Scientist: The target is a DUF3775 domain-containing protein from Breoghania sp.

Target sequence: MPRLRRLSISRSKLGLVIDMARSGTSAPGRVIETSRVMDAANDVLTLHLEEMNKLAQCDLLALAWLGREGAPAMELEDFRLDARRAWTRATASYLASMSELGDFLENAISTLEKAPPPHTPPPQGEEAR

Starting binder: MDTDRAFRRFLRALRRLFRSGSPADRRALIEAFLELTRFLDDWDEEPGERSQERKRRVLEVLA

Computed backbone of the complex, before any changes:
């Protein structure tokens, strides 16, 4: 599946962002030297997000908000519109600064993958068939 | 190799350093980051000042 729900970012690239975000915030028992490397990892995540086009950044922001709120899949388009309105040149660094970004994105993906298809024929096929 | 693969290679080197803390793994992480910046520079022919500053800051921390 190259793209979830026709988002402007692929499922594979979402996985990479999640992996990078969790590298910046995981690892209990971190030493001071590794803590500085974790800060560098956050900057590398920002570099990754900055190479994405504006629409991809907005869709990541929408996913992050949906996952943070625990909102249902039907609200995705509202979050996408909000993200386009909120986008700035600082959006990539804002996303990277969310310590729970990986968890929010994973929660959002789970919600969208579990939801019924967005265009289920009404009534539930049974009357139409 | 594309930029996504370069980011994954960096991530793998980072995780290895967290486990070992060794100078060899730190050097490998630096090498992975330098390769990543070459791919980013090829992708973005005219990178902004903020992006270049971020690359310099990362290298200073890793070195």

All structures and effects on binding here are computed predictions, not measurements.

Do the binder mutations F18L, T37F and S51T together favour or disfavour binding?

Colleague: They are predicted to disfavour it strongly. In the starting design, F18 rests on the target's V37, S51 grazes its L47 and E50, and T37 makes no lasting contact. The variant has no reliable pose, so the contacts cannot single out a cause. The starting design remains the template.

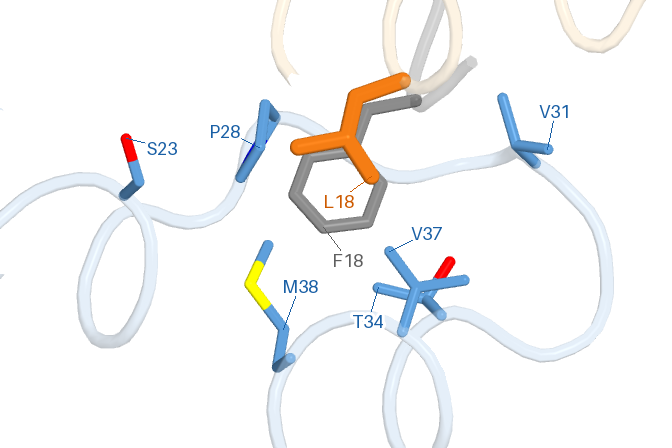
F18L near the target's T34, V37 and M38, with the old side chain gray, the new one orange and target residues blue. Here and below, any dashes link polar atoms that lie close in one sampled model; some don't hold up in repeat predictions, and the text doesn't count them.

Scientist: Is binding preserved, improved or reduced following L11I, V61L and A63R?

Colleague: Greatly improved, by prediction. In helix 1, L11 lay against the target's D19, whereas I11 meets M20 and S23. In helix 3, L61 keeps valine's contacts with the target's R36 and A40, adding D39 and a backbone hydrogen bond to R36. The terminal R63 only brushes R36. Elsewhere, the binder's L14 gains target S23, R15 forms a salt bridge with D19, and W43 reaches E51. Better-fitting hydrophobic side chains may seat the helices more closely, though no mutation is isolated. This becomes the template.

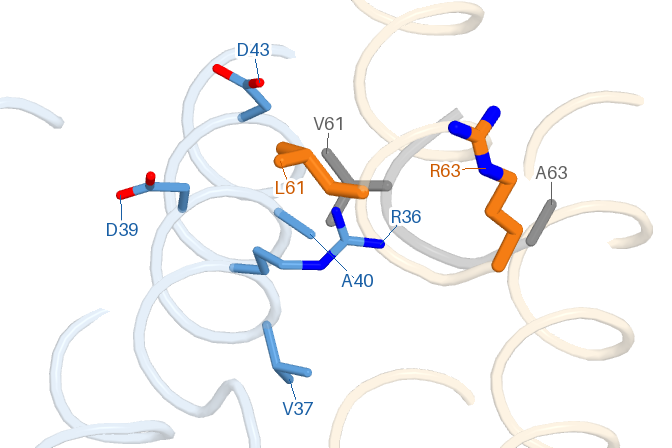
V61L and A63R beside the target's R36, D39 and A40.

Scientist: Do D4F, R8L and V58I reduce affinity?

Colleague: Yes, predicted affinity falls sharply, and no convincing pose remains. In the template, D4 forms a salt bridge with the target's K13, D4 and R8 both touch its L16, and V58 sits on its D43 and V44. Phenylalanine cannot make that bridge, and isoleucine may crowd a snug site.

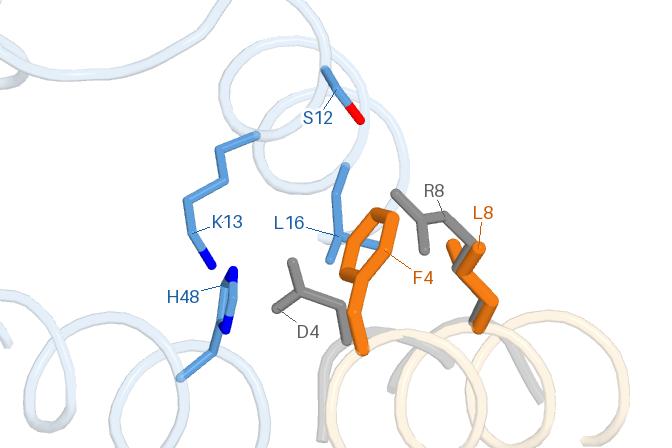
D4F and R8L laid onto the template's pose, near the target's K13 and L16.

Scientist: In short, what is the expected effect of F10I, G21H and L29V?

Colleague: They are expected to diminish binding greatly. The template's F10 leans on the target's V44, while G21, in a loop, and L29 only skim its V31 and V37, respectively. The variant cannot be placed with confidence. Losing the ring could leave a gap, or the loop may need glycine's flexibility.

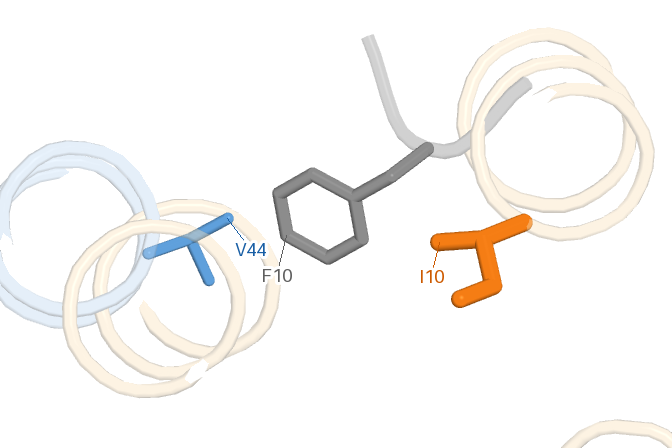
F10I laid onto the template's pose, beside the target's V44.

Scientist: Would F7I, F33I and L40F strengthen the binder's grip?

Colleague: No, the modelled grip is far weaker, with no dependable pose. F7 covers the target's L16, M20, V44 and H48. From helix 2, F33 meets target V44 and L47, and L40 meets L47 and E51. This largely hydrophobic patch probably needs particular shapes, since all the replacements are hydrophobic too.

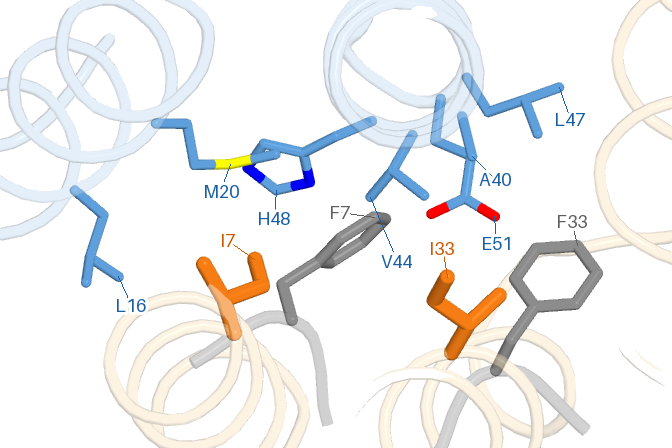
F7I and F33I near the target's L16, M20, V44, L47 and H48.

Scientist: Verdict on D4K, R8K and L61F?

Colleague: Highly detrimental in the prediction, which finds no settled pose. Lysine at position 4 would turn the attraction to the target's K13 into repulsion. R8K keeps its charge but changes the side chain lying on target L16, and phenylalanine may be too bulky for L61's place against target R36, D39 and A40.

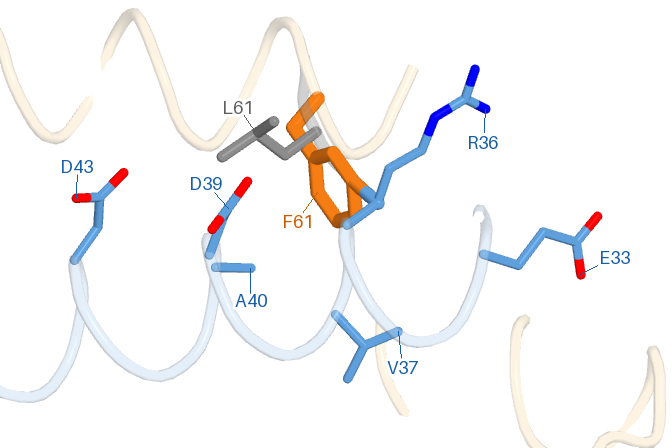
L61F beside the target's R36, D39 and A40.

Scientist: Do R15N, R54H and E60Q favour or disfavour binding?

Colleague: They strongly disfavour it, as modelled. N15 loses the salt bridge to the target's D19 and merely grazes S23. H54 still touches target T46 and L47 but gives up arginine's bridges to D43 and E50. Q60 loses a backbone hydrogen bond to target R36, and the binder's L40 and K55 leave L47. Shorter, largely uncharged side chains seem a poor match for these acidic residues.

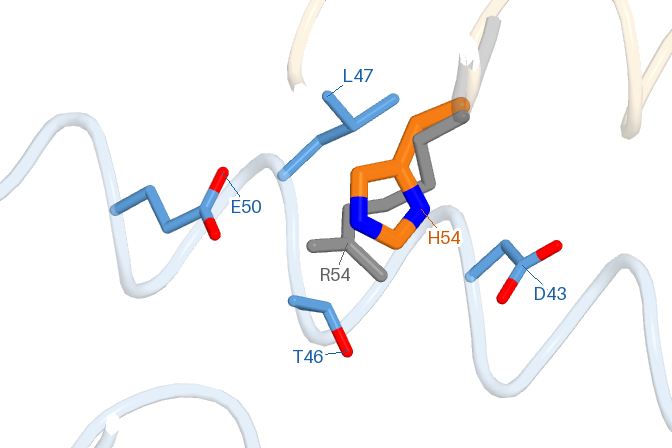
R54H near the target's D43, T46, L47 and E50.

Scientist: With L14F, R54K and E60Q, is binding preserved, improved or reduced?

Colleague: Much reduced, the prediction says. F14 extends beyond leucine's contact with the target's S23 to V37 and A41, and Q60 keeps the backbone bond to R36 this time. K54 retains target L47 and the E50 bridge but loses D43 and T46. The binder's L17, F18 and K55 also lose contacts. Positive charge alone may be insufficient at position 54, where arginine's longer, forked side chain can span both acids.

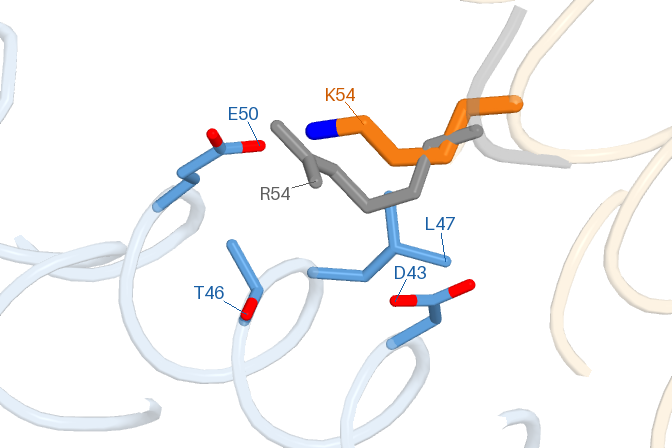
R54K near the target's D43, T46, L47 and E50.

Scientist: Do F18L, R54G and E60W lower affinity?

Colleague: Yes, computed affinity drops steeply. L18 keeps the target's V37 and gains a backbone hydrogen bond to R30, but loses A27 and T34. W60 preserves the backbone bond to target R36. G54 loses all of arginine's contacts, and the binder's L40, W43 and K55 slip off target L47 or E51. Glycine may also loosen helix 3.

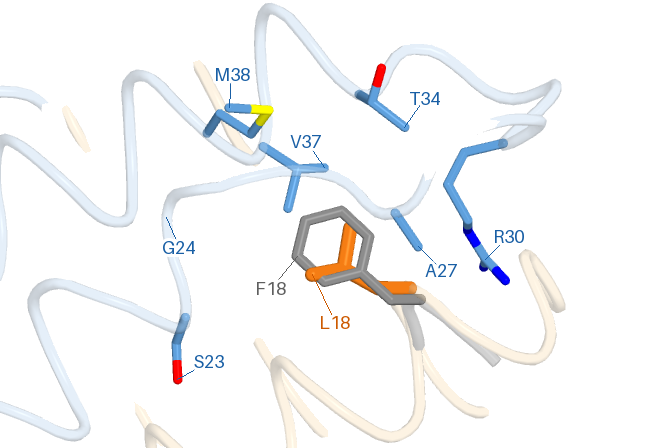
F18L near the target's A27, R30, T34 and V37.

Scientist: Briefly, what should F10Y, L14A and W43F do to binding?

Colleague: They are expected to diminish it severely, leaving no trustworthy pose. Tyrosine adds a hydroxyl where F10 meets the target's nonpolar V44. The other mutations shrink the side chains touching its S23 and E51. A buried polar group or lost packing could each be responsible.

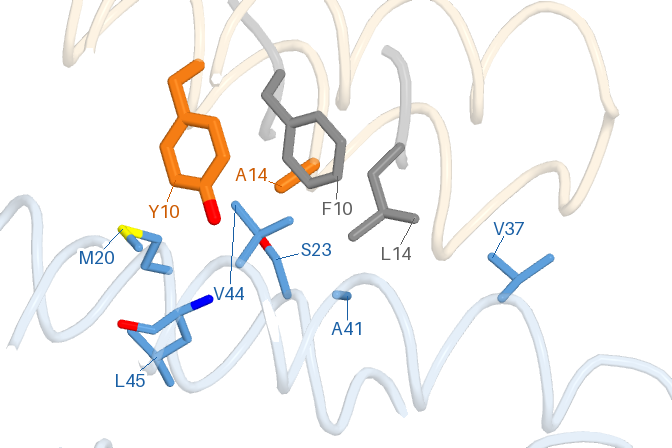
F10Y and L14A near the target's M20, S23, A41 and V44.

Scientist: Would R15K, L61M and R63Y tighten the grip?

Colleague: No, the predicted grip weakens, though less drastically. K15 keeps the bridge to the target's D19, M61 keeps leucine's contacts and adds D43, and Y63 loses only a faint touch on R36. The binder's D44 now approaches the target's E51, a possible repulsion, but the contacts otherwise explain little.

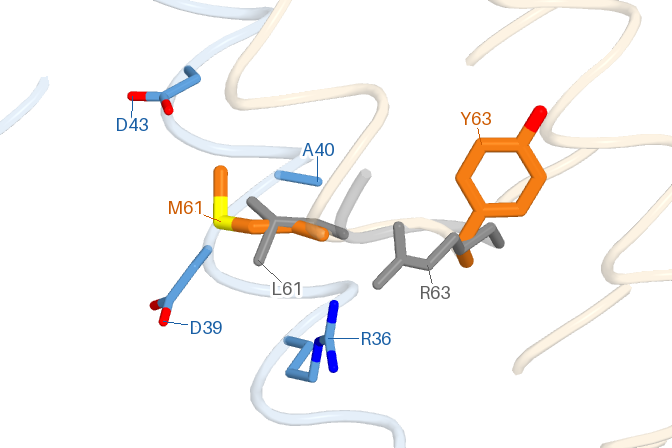
L61M and R63Y near the target's R36, D39, A40 and D43.

Scientist: Verdict on L14Y, F18L and L36H?

Colleague: Beneficial, according to the prediction. Where L14 met only the target's S23, Y14 also covers M20, V37, M38 and A41. L18 keeps just T34. In helix 2, L36 hardly reached target V44, whereas H36 lies against H48 and hydrogen-bonds to it. The binder's F10 gains target M20 and A41, and I11 gains L16.

The tyrosine plausibly fills spare room while histidine supplies a polar partner, but the credit is shared. F18L also appeared in losing variants, and a ring at position 14 did not save the one with L14F. This is the new template.

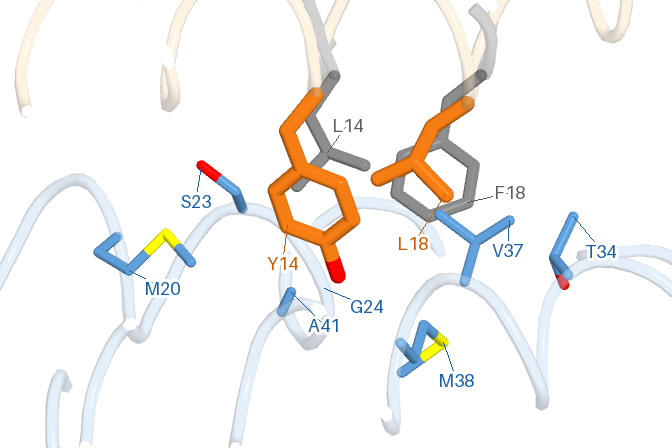
F18L and L14Y near the target's M20, S23, T34, V37, M38 and A41.

Scientist: Is binding favoured or disfavoured by I11Y, R15F and R54H?

Colleague: Heavily disfavoured in the prediction, with no secure pose. I11 fits against the target's L16, D19 and M20, where tyrosine may be too large. R15 now hydrogen-bonds to target S23 and the backbone of D19, which a phenylalanine side chain cannot do. Histidine at 54 probably forfeits the bridge to target D43 again.

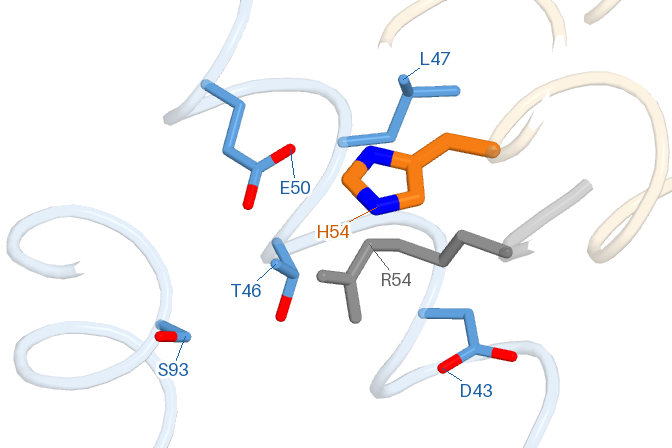
R54H near the target's D43, T46, L47 and E50.

Scientist: Is binding preserved, improved or reduced after H36E, W43S and L62I?

Colleague: Markedly reduced, as computed. E36 keeps both the packing and the hydrogen bond with the target's H48, and S43 trades tryptophan's packing on E51 for a hydrogen bond. I62 only skims target V37, where leucine sat on V37 and A40. The binder's F33 gains target L47, but L40 loses it and L18 loses T34. The hydrogen bonds apparently do not make up for lost packing.

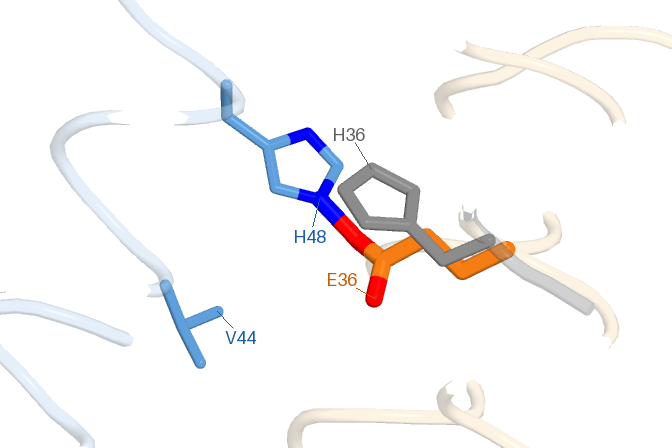
H36E beside the target's V44 and H48.

Scientist: Do L17V, R54W and K55F reduce affinity?

Colleague: Yes, predicted affinity falls a long way, and the pose is uncertain. Valine shortens the side chain resting on the target's V37. R54 and K55 both lie along its L47, but R54 also bridges to D43, which tryptophan cannot do. The rings may crowd this surface as well.

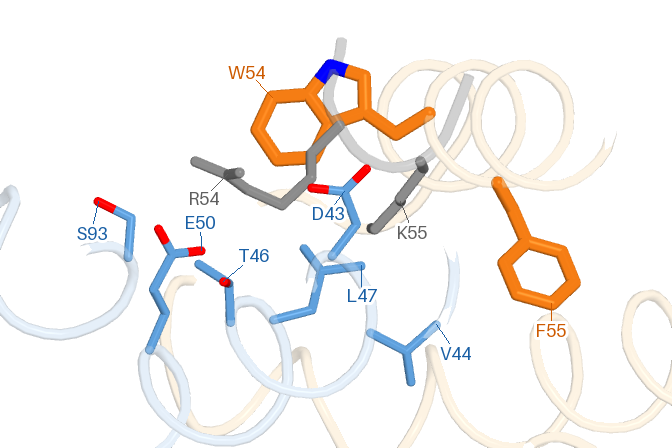
R54W and K55F laid onto the template's pose, near the target's D43, T46 and L47.

Scientist: What effect is expected from D4A, F7H and R57I?

Colleague: They should greatly diminish binding, and the prediction offers no firm pose. The template's D4 and R57 form salt bridges with the target's K13 and D43, respectively, which neither replacement can make. Histidine also brings polarity to where F7 covers target L16, M20, V44, L45 and H48.

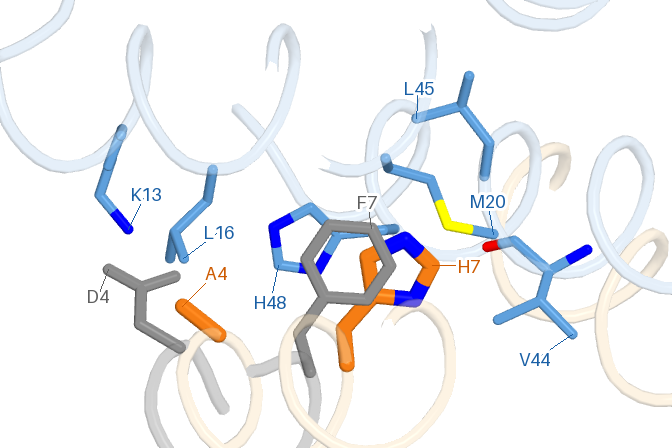
F7H and D4A laid onto the template's pose, near the target's K13, L16, M20, V44 and H48.

Scientist: Which design is best overall?

Colleague: The one carrying L11I, V61L and A63R plus L14Y, F18L and L36H. It is predicted to bind far better than the starting design, with a confidently modelled interface.

Final binder: MDTDRAFRRFIRAYRRLLRSGSPADRRALIEAFLEHTRFLDDWDEEPGERSQERKRRVLELLR

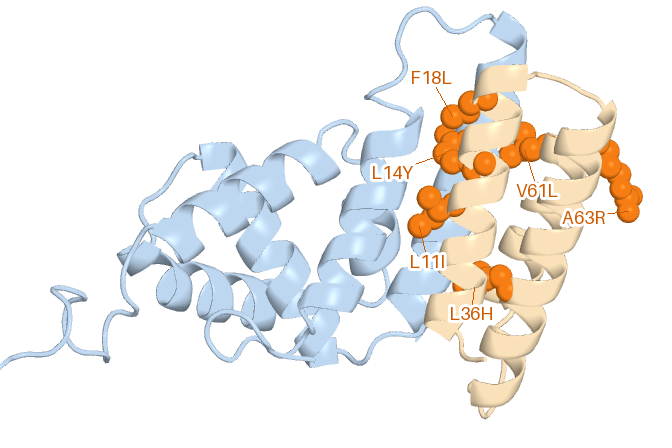
The final complex, with the target pale blue, the binder pale orange and side chains that differ from the start as orange spheres.

Scientist: What does this target want from a binder?

Colleague: Mutations came in groups, so conclusions about single positions are inferences. The predictions favour a closely fitted hydrophobic centre. That means the binder's aromatic F7, F10, Y14 and F33, with aliphatic I11, over the target's L16, M20, V37, A41 and V44. Medium-sized aliphatic side chains suit the binder's L40 against target L47, and its V58, L61 and L62 along the target helix from R36 to V44.

Around that centre, they favour complementary polar groups: an acid at binder position 4 for target K13, arginine at 15 for D19 and S23, histidine at 36 for H48, and arginines at 54 and 57 for D43. Every variant replacing R54 fared far worse, even with lysine.

The predictions argue against removing those salt bridges, shrinking or adding polarity to F7 and F10, forcing rings into positions 11 or 61, and trading broad packing, such as that of the binder's W43, for a lone hydrogen bond.